Q: The target is a NifB/NifX family molybdenum-iron cluster-binding protein from Methanomicrobiales, possibly a single domain of it: MSGSGENGTRRVAIAVDGNGVSSHFGHCEKFTVYHIRNREIFHHEIILNPGHEPGKLPRLLASCGVTDILAGGMGMKAVQLFEEQGIHVMCGITGPVDQVIRAFCEDRITAGESTCHHLGCDE

The starting binder is a nanobody, numbered sequentially along its chain: EVKLVESGGGLVQPGGSLRLSCAASGSLSRFNLMGWYRQTPGKQRDLVADIMSSGRINYGDSVKGRFTISRDNTKNTVYLQMNSLKPEDTAVYYCYGFSRSLKEYWGQGTQVTVSS

Co-folded model of the target and the binder:
């Protein structure tokens, strides 16, 4: 367990479409960023997807102190950009957002194989 | 609201230098990230450089080693020093800010033309 968040705080971004985890982080409707301390959510905020410029989203999320990003899929370039920011990437995540974040807090989420297809998913 | 105003663009010969400035109408502390994008006609805006409130800096691959981003918090200004300019650097350069309130701000753009 790294101390990447201030005072052990995690800031977990989930790529969201509707009430579920989006299948593609770069084209989701929004990101919900959960602030977690001691396995408890104490705050969250919503970032509407601000548009699609190459390389922008990883830098924006890093600037918000995001420590983890969860999505169904993500291109290999985006994974690299997140990792360069020290952000832990979890792909292969599906299901209702509220269930996913609870599972995350309980350490019940296992990172799956990336579902990102190389074709059209490089972002 | 917050305004971002670019200056310093112009015509320059290949190999030359320019310094762009972006003056914010308020404190730079309001931003999680500020930076520069550029756009040529018919293409998407490309990231040139950015600087986070923490001081972490990133450059686009095509400008690494030639451009330097910096800021002066007392003047509420972000700078882009562009050296060894090439014709492919010709573009409209936009100042960009992403605030702590999670809003994007764009400047009006300043033209940089690199031509003999």
């Amino acid at each position: 367990m790294s101390g990447s968040g201030e005072n052990g705080t995690r800031r977990v971004a989930i790529a969201v479409d509707g009430n579920g985890v989006s299948s593609h982080f770069g084209h989701c409707e929004k990101f919900t960023v959960y602030h977690i301390r001691n396995r408890e959510i104490f705050h969250h905020e919503i970032i509407l997807n601000p548009g699609h410029e190459p390389g922008k989203l990883p830098r924006l999320l890093a600037s918000c102190g995001v420590t983890d990003i969860l999505a169904g899929g993500m291109g290999m370039k985006a994974v690299q950009l997140f990792e360069e920011q020290g952000i832990h990437v979890m792909c292969g995540i599906t299901g209702p957002v509220d269930q996913v974040i609870r599972a995350f807090c309980e350490d019940r989420i296992t990172a799956g194989e990336s579902t990102c297809h190389h074709l059209g998913c490089d972002e | 609201e917050v305004k971002l105003v670019e200056s310093g663009g112009g015509l320059v010969q290949p190999g030359g230098s320019l310094r762009l400035s972006c003056a914010a109408s308020g404190s730079l502390s309001r931003f999680n990230l500020m930076g520069w994008y550029r756009q040529t006609p018919g293409k998407q805006r490309d990231l040139v450089a950015d600087i986070m409130s923490s001081g972490r800096i990133n450059y686009g691959d095509s400008v690494k080693g030639r451009f330097t981003i910096s800021r002066d918090n007392t003047k509420n200004t972000v700078y882009l020093q562009m050296n060894s300019l090439k014709p492919e650097d010709t573009a409209v350069y936009y100042c960009y800010g992403f605030s702590r309130s999670l809003k994007e701000y764009w400047g009006q753009g300043t033209q940089v033309t690199v031509s003999s």

Where do they meet?

A: Mainly along the target helix bearing K56, R59, L60, S63 and C64, and the neighbouring loop and strand. The binder's CDR1 and CDR2 face the target's R59 and S63, while CDR3 reaches I47, P50, K56 and L60. All structures and outcomes here are computed, not measured. Each trial is compared with the incumbent, the best design so far.

Q: How would a binder carrying N32Q/L33Y/F98L/E104M fare?

A: Likely far worse than the start. No reliable pose emerges. Methionine cannot keep E104's salt bridge to target K56, and the other mutations reshape side chains resting on the helix, so blame cannot be assigned.

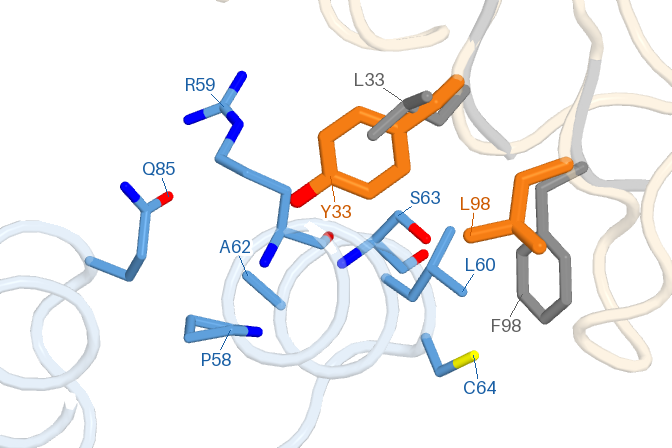
L33Y and F98L overlaid on the starting pose near target R59, L60 and S63, with old side chains gray, new ones orange and target residues blue. Here and below, any dashes link polar atoms that lie close in one sampled model; a bond that most other predictions lack is treated as absent in the text.

Q: Is the interaction likely to be reinforced by N32S/N58F/Y96D/F98S?

A: No, likely badly undermined, with no dependable pose. The binder's Y96 and F98 both lie against target L60, and small polar replacements may leave that leucine uncovered.

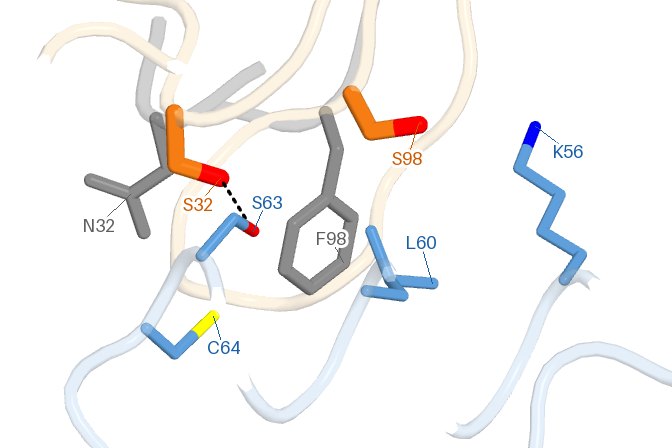
F98S and N32S with target K56, L60, S63 and C64.

Q: Is N32S/I57Y expected to increase affinity?

A: No, a decrease is expected. The binder's N32 rests on target S63, while I57 only grazes R59. The variant's placement is uncertain, so contacts cannot explain the loss.

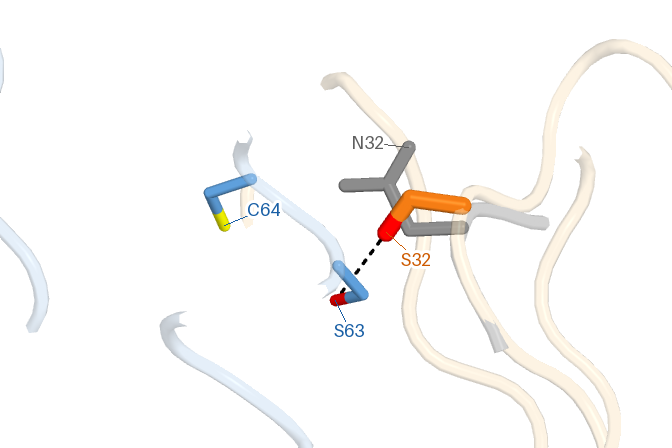
N32S beside target S63 and C64.

Q: Which way would L33V/D50G/R56T/N58Q move binding?

A: Sharply downward, by prediction, leaving no trustworthy pose. All four positions surround target R59. Glycine removes D50's salt bridge to it, a plausible cost that this combination does not isolate.

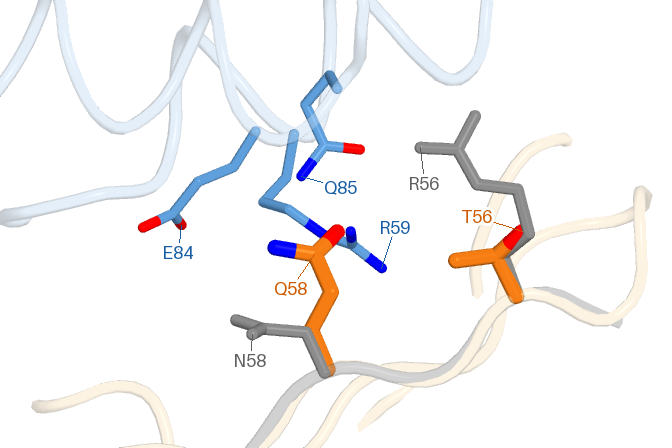
N58Q and R56T overlaid on the starting pose near target R59, E84 and Q85.

Q: Is N32T/Y96E a favourable change?

A: Yes, it is predicted to be favourable, and it becomes the incumbent. In CDR1, T32 keeps the packing on target S63 and adds a hydrogen bond. In CDR3, E96 trades tyrosine's contact with target L60 for a salt bridge to K56. Either could supply the gain.

The pose also shifts. The binder's Y37 gives up target E53 and hydrogen-bonds to K56, which F98 now touches too. Binder L33 loosens from the helix, and R100 approaches the like-charged target R11.

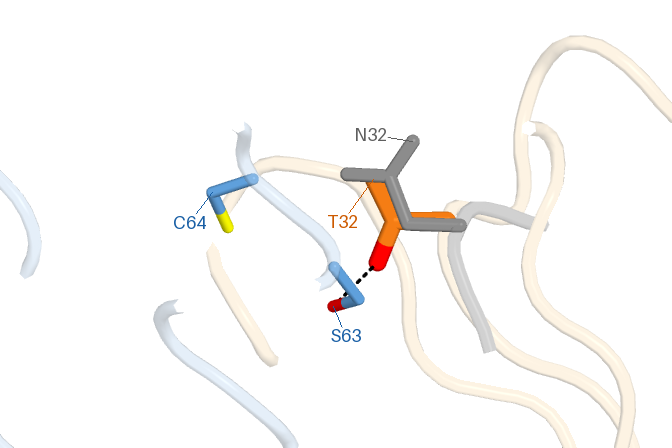
N32T beside target S63 and C64.

Q: Good or bad for binding: R56K/I57V/F98K/L102I?

A: Very bad, the prediction says, and no clear pose forms. The binder's F98 lies on target K56 and L60, where a lysine would put positive charge beside another lysine and a hydrophobic side chain. That may hurt, though three other mutations accompany it.

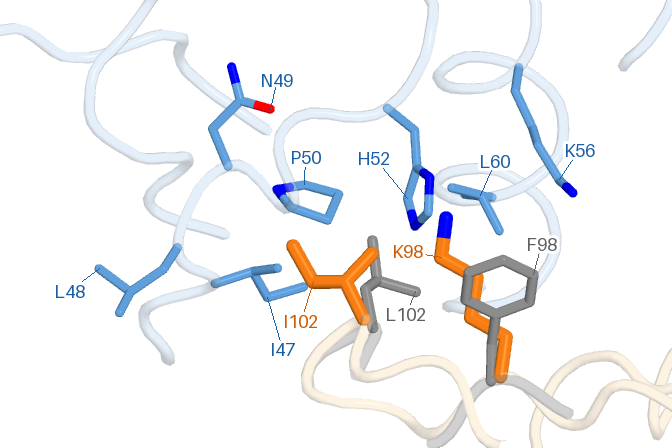
L102I and F98K overlaid on the incumbent's pose near target I47, P50, K56 and L60.

Q: How would L33I/S53R/N58D/L102I compare with the incumbent?

A: Likely far worse, without a credible pose. The first three positions make little or no contact, but binder L102 nestles among target I47, P50, L60 and C64. Isoleucine branches closer to the backbone and might fit that patch less well.

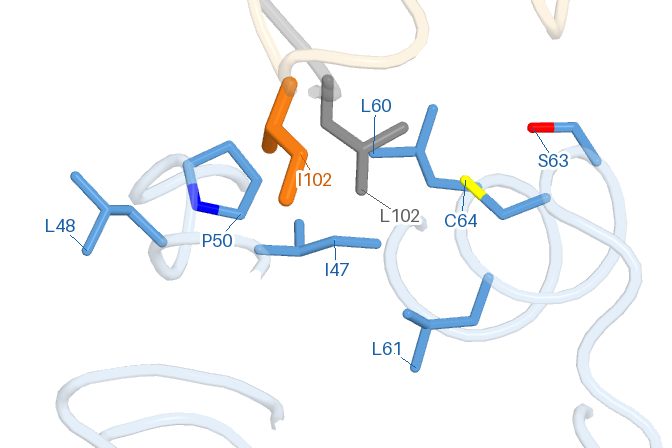
L102I overlaid on the incumbent's pose near target I47, P50, L60 and C64.

Q: Would R100S/S101T reinforce the interaction?

A: No, it is likely left as is, and the incumbent stays. Serine removes the binder's positive charge near target R11 and brushes I47 and C64. T101 skims target I47 as S101 does, and binder D50 gains packing on R59. The apparent repulsion seems to cost little.

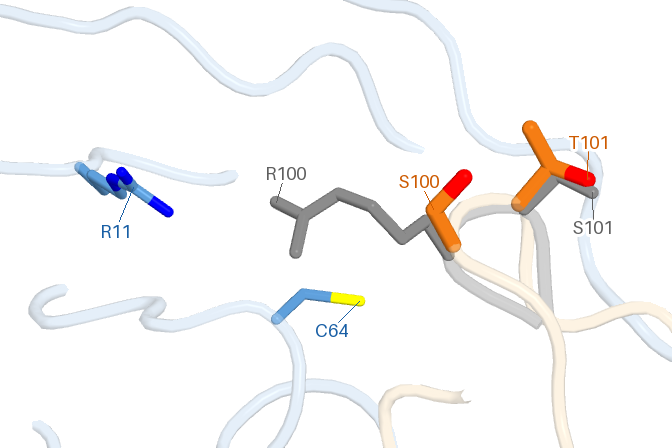
R100S and S101T with target R11 and C64.

Q: Should M52L/N58F raise affinity?

A: No, a large decrease is expected. The binder's M52 covers target R59, A62 and S63, while N58 hardly reaches R59. Both replacements are hydrophobic, but with no settled pose the cause is unclear.

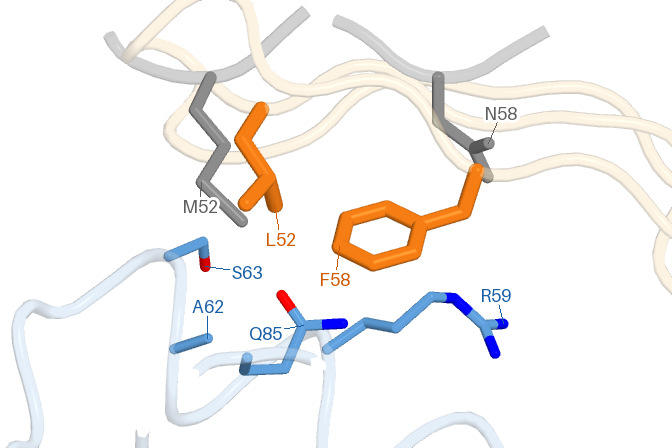
M52L and N58F near target R59, A62, S63 and Q85.

Q: In what direction would R56H/N58D/F98T/L102W move binding?

A: Steeply downward in the prediction, with no reliable placement. The binder's R56 hydrogen-bonds to target Q85, which the shorter histidine may not reach. Shrinking F98 while enlarging L102 could also spoil the fit around target L60.

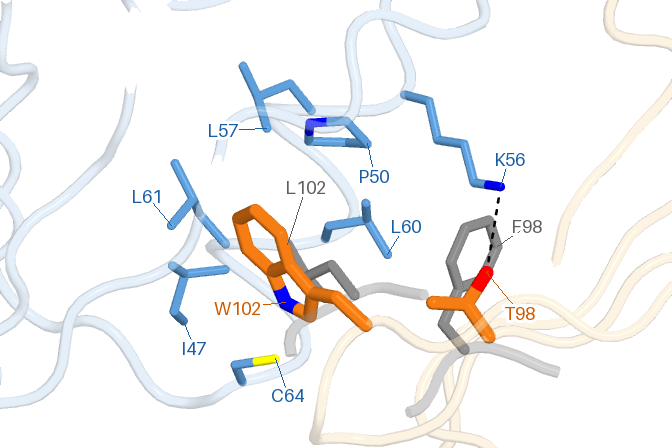
L102W and F98T near target I47, P50, K56, L60 and C64.

Q: Does M52L/R56S favour binding?

A: No, it is predicted to be unfavourable. The binder's L52 keeps target R59 and S63 but loses A62. S56 removes a positive charge near R59 and hydrogen-bonds to that arginine, yet gives up the bonds to target Q85. The losses apparently outweigh the gains.

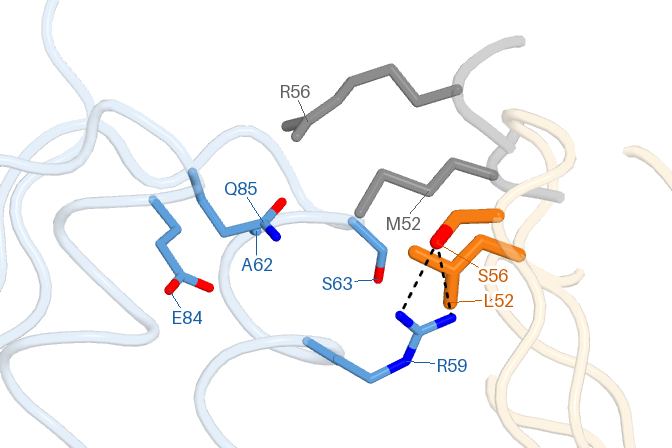
M52L and R56S near target R59, A62, S63 and Q85.

Q: Is T32I/I57F/F98V/L102R good or bad for binding?

A: Predicted to be very bad, and the pose is unresolved. Isoleucine lacks T32's hydroxyl for bonding to target S63, valine offers L60 less surface, and arginine brings charge to the hydrophobic patch around I47. Any of these could contribute.

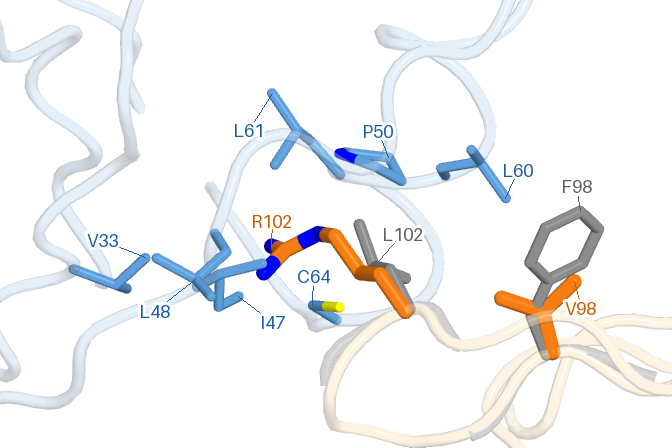
L102R and F98V overlaid on the incumbent's pose near target I47, P50, L60 and C64.

Q: How would the binder fare with T32I/S53G/R100M/L102Q?

A: Likely far worse than the incumbent, with no convincing pose. Binder S53 has no lasting contact, and R100 has already been replaced without harm. Suspicion therefore falls more on the lost hydroxyl facing target S63 and the polar glutamine facing I47.

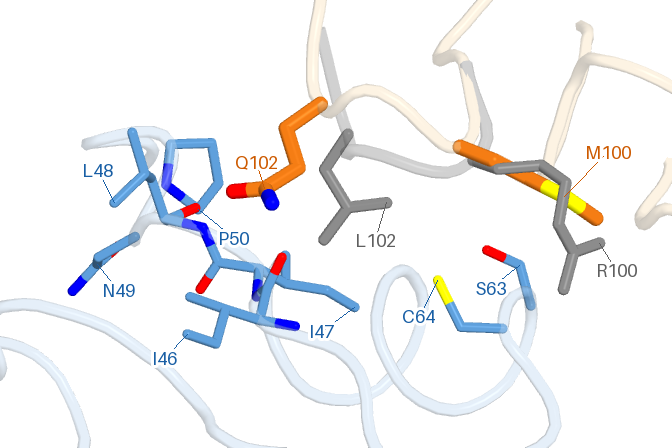
L102Q and R100M overlaid on the incumbent's pose near target I47, P50 and C64.

Q: Is R56Y/N58G likely to strengthen the interaction?

A: No, likely to weaken it. Both new CDR2 residues only skim target R59. The hydrogen bonds from binder R56 to target Q85 disappear with nothing to replace them, which may explain the drop.

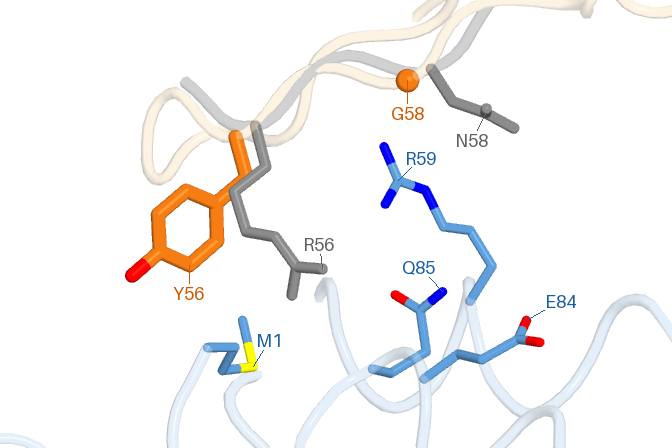
R56Y and N58G near target R59, E84 and Q85.

Q: Is higher affinity expected from S101R/L102Q?

A: No, much lower affinity is expected, and no firm pose remains. Binder S101 is marginal to the interface, whereas L102 covers four nonpolar target residues. Glutamine probably suits them poorly, although the bulky new arginine could also interfere.

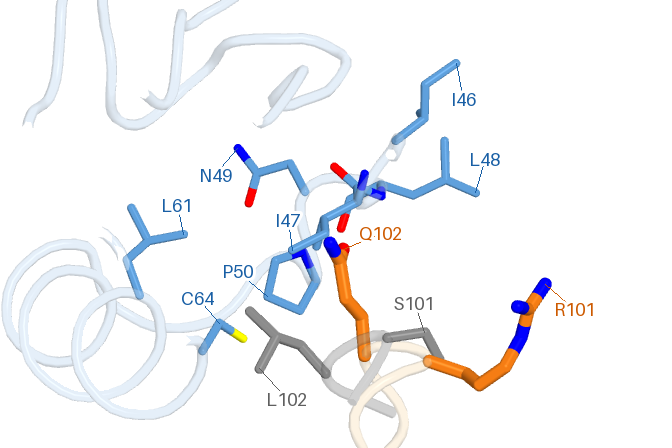
L102Q and S101R overlaid on the incumbent's pose near target I47, P50 and C64.

Q: Where would R56S/N58E/L102I/E104L take binding?

A: Far downward, as modelled, without a dependable pose. In the incumbent, binder N58 and E104 only brush the target, at R59 and H52. The firmer contacts at stake are R56's with target Q85 and L102's with the hydrophobic patch, but their effects cannot be separated.

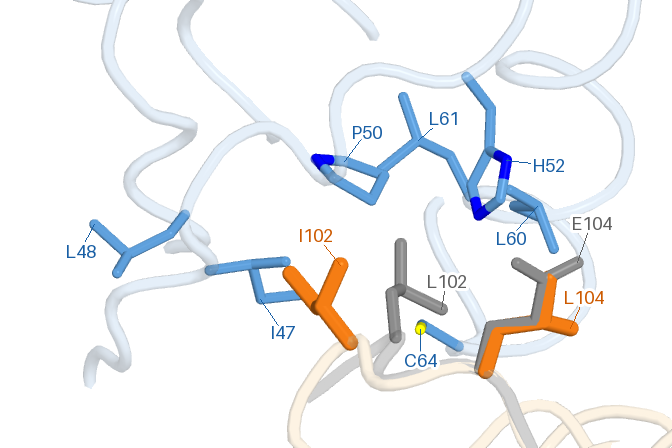
L102I and E104L overlaid on the incumbent's pose near target I47, P50, H52 and L60.

Q: Would M52L/R56S/N58F/E96Y be favourable?

A: Yes, it is predicted to be favourable, and it becomes the incumbent. The binder's L52 covers target R59, A62 and S63, S56 hydrogen-bonds to R59, and F58 lies against R59 and L81. The restored Y96 gives up the salt bridge to target K56 and touches it and L60 only lightly.

The pose shifts too. Binder L33 returns to target R59 and S63, and Y37 to E53. Y37's hydrogen bond and F98's packing with target K56 are lost, and binder R100 leaves R11. Since M52L loses ground with either R56S or N58F alone, the benefit seems to depend on the combination, perhaps including the shift.

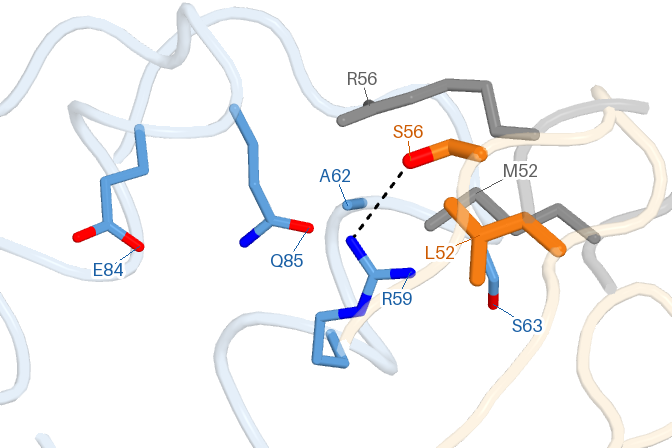
M52L and R56S near target R59, A62, S63 and Q85.

Q: Good or bad: L28I/S29V/T32S/F58N?

A: Bad, according to the prediction. Binder positions 28 and 29 make no stable contact before or after, and S32 keeps threonine's hydrogen bond and packing with target S63. N58 still meets target R59 but loses L81, making the missing aromatic ring the likeliest cause.

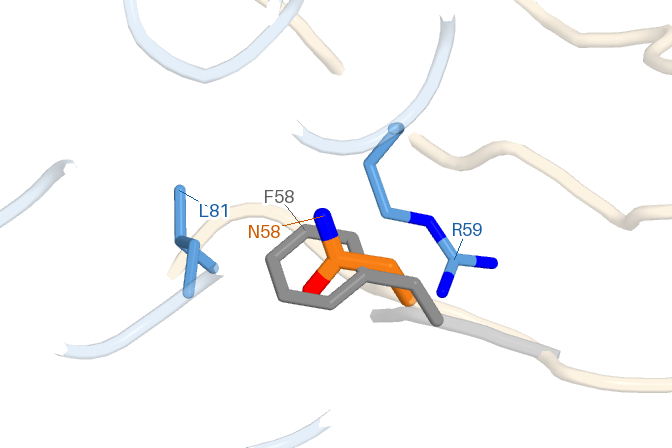
F58N beside target R59 and L81.

Q: How would Y96F/E104P fare against the incumbent?

A: Likely far worse, with no reliable pose. Binder Y96 makes only light contact, but E104 now rests on target P50 and forms a salt bridge with K56. Proline removes that charge and constrains the backbone, so it is the stronger suspect.

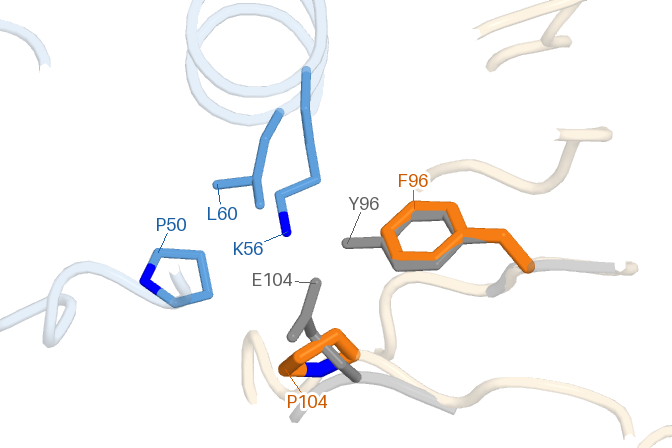
E104P and Y96F overlaid on the incumbent's pose near target P50, K56 and L60.

Q: Which design is best overall?

A: The one carrying N32T/M52L/R56S/N58F, with position 96 back at tyrosine. It is predicted to bind far better than the start, though its modelled interface is only moderately certain.

Its sequence is: EVKLVESGGGLVQPGGSLRLSCAASGSLSRFTLMGWYRQTPGKQRDLVADILSSGSIFYGDSVKGRFTISRDNTKNTVYLQMNSLKPEDTAVYYCYGFSRSLKEYWGQGTQVTVSS

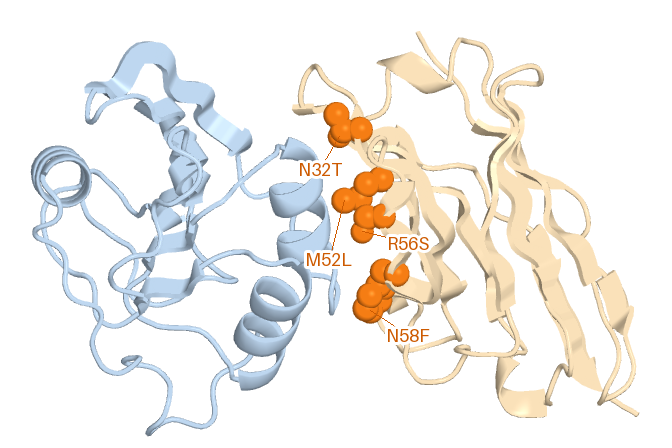
The final complex, with the target pale blue, the binder pale orange and side chains that differ from the start as orange spheres.

Q: What does this target want from a binder?

A: The predictions favour surrounding target R59 with an acid at binder position 50, a small hydrogen-bonding residue at 56 and hydrophobic side chains at 33, 52 and 58, the last an aromatic that also reaches target L81. The changes at 52, 56 and 58 are favoured as a set, with tyrosine at 96. Target S63 suits a small hydroxyl-bearing residue at binder position 32.

In CDR3, they favour keeping F98 on target L60 and C64, L102 on I47, and E104 paired with K56. The framework contributes Y37 on target E53 and K56, Q44 on P54, and a salt bridge from R45 to E53.

Avoid disturbing binder F98, L102 or E104, or dropping the acid at 50. Every variant that does so is predicted to be far worse, although each carries other mutations too.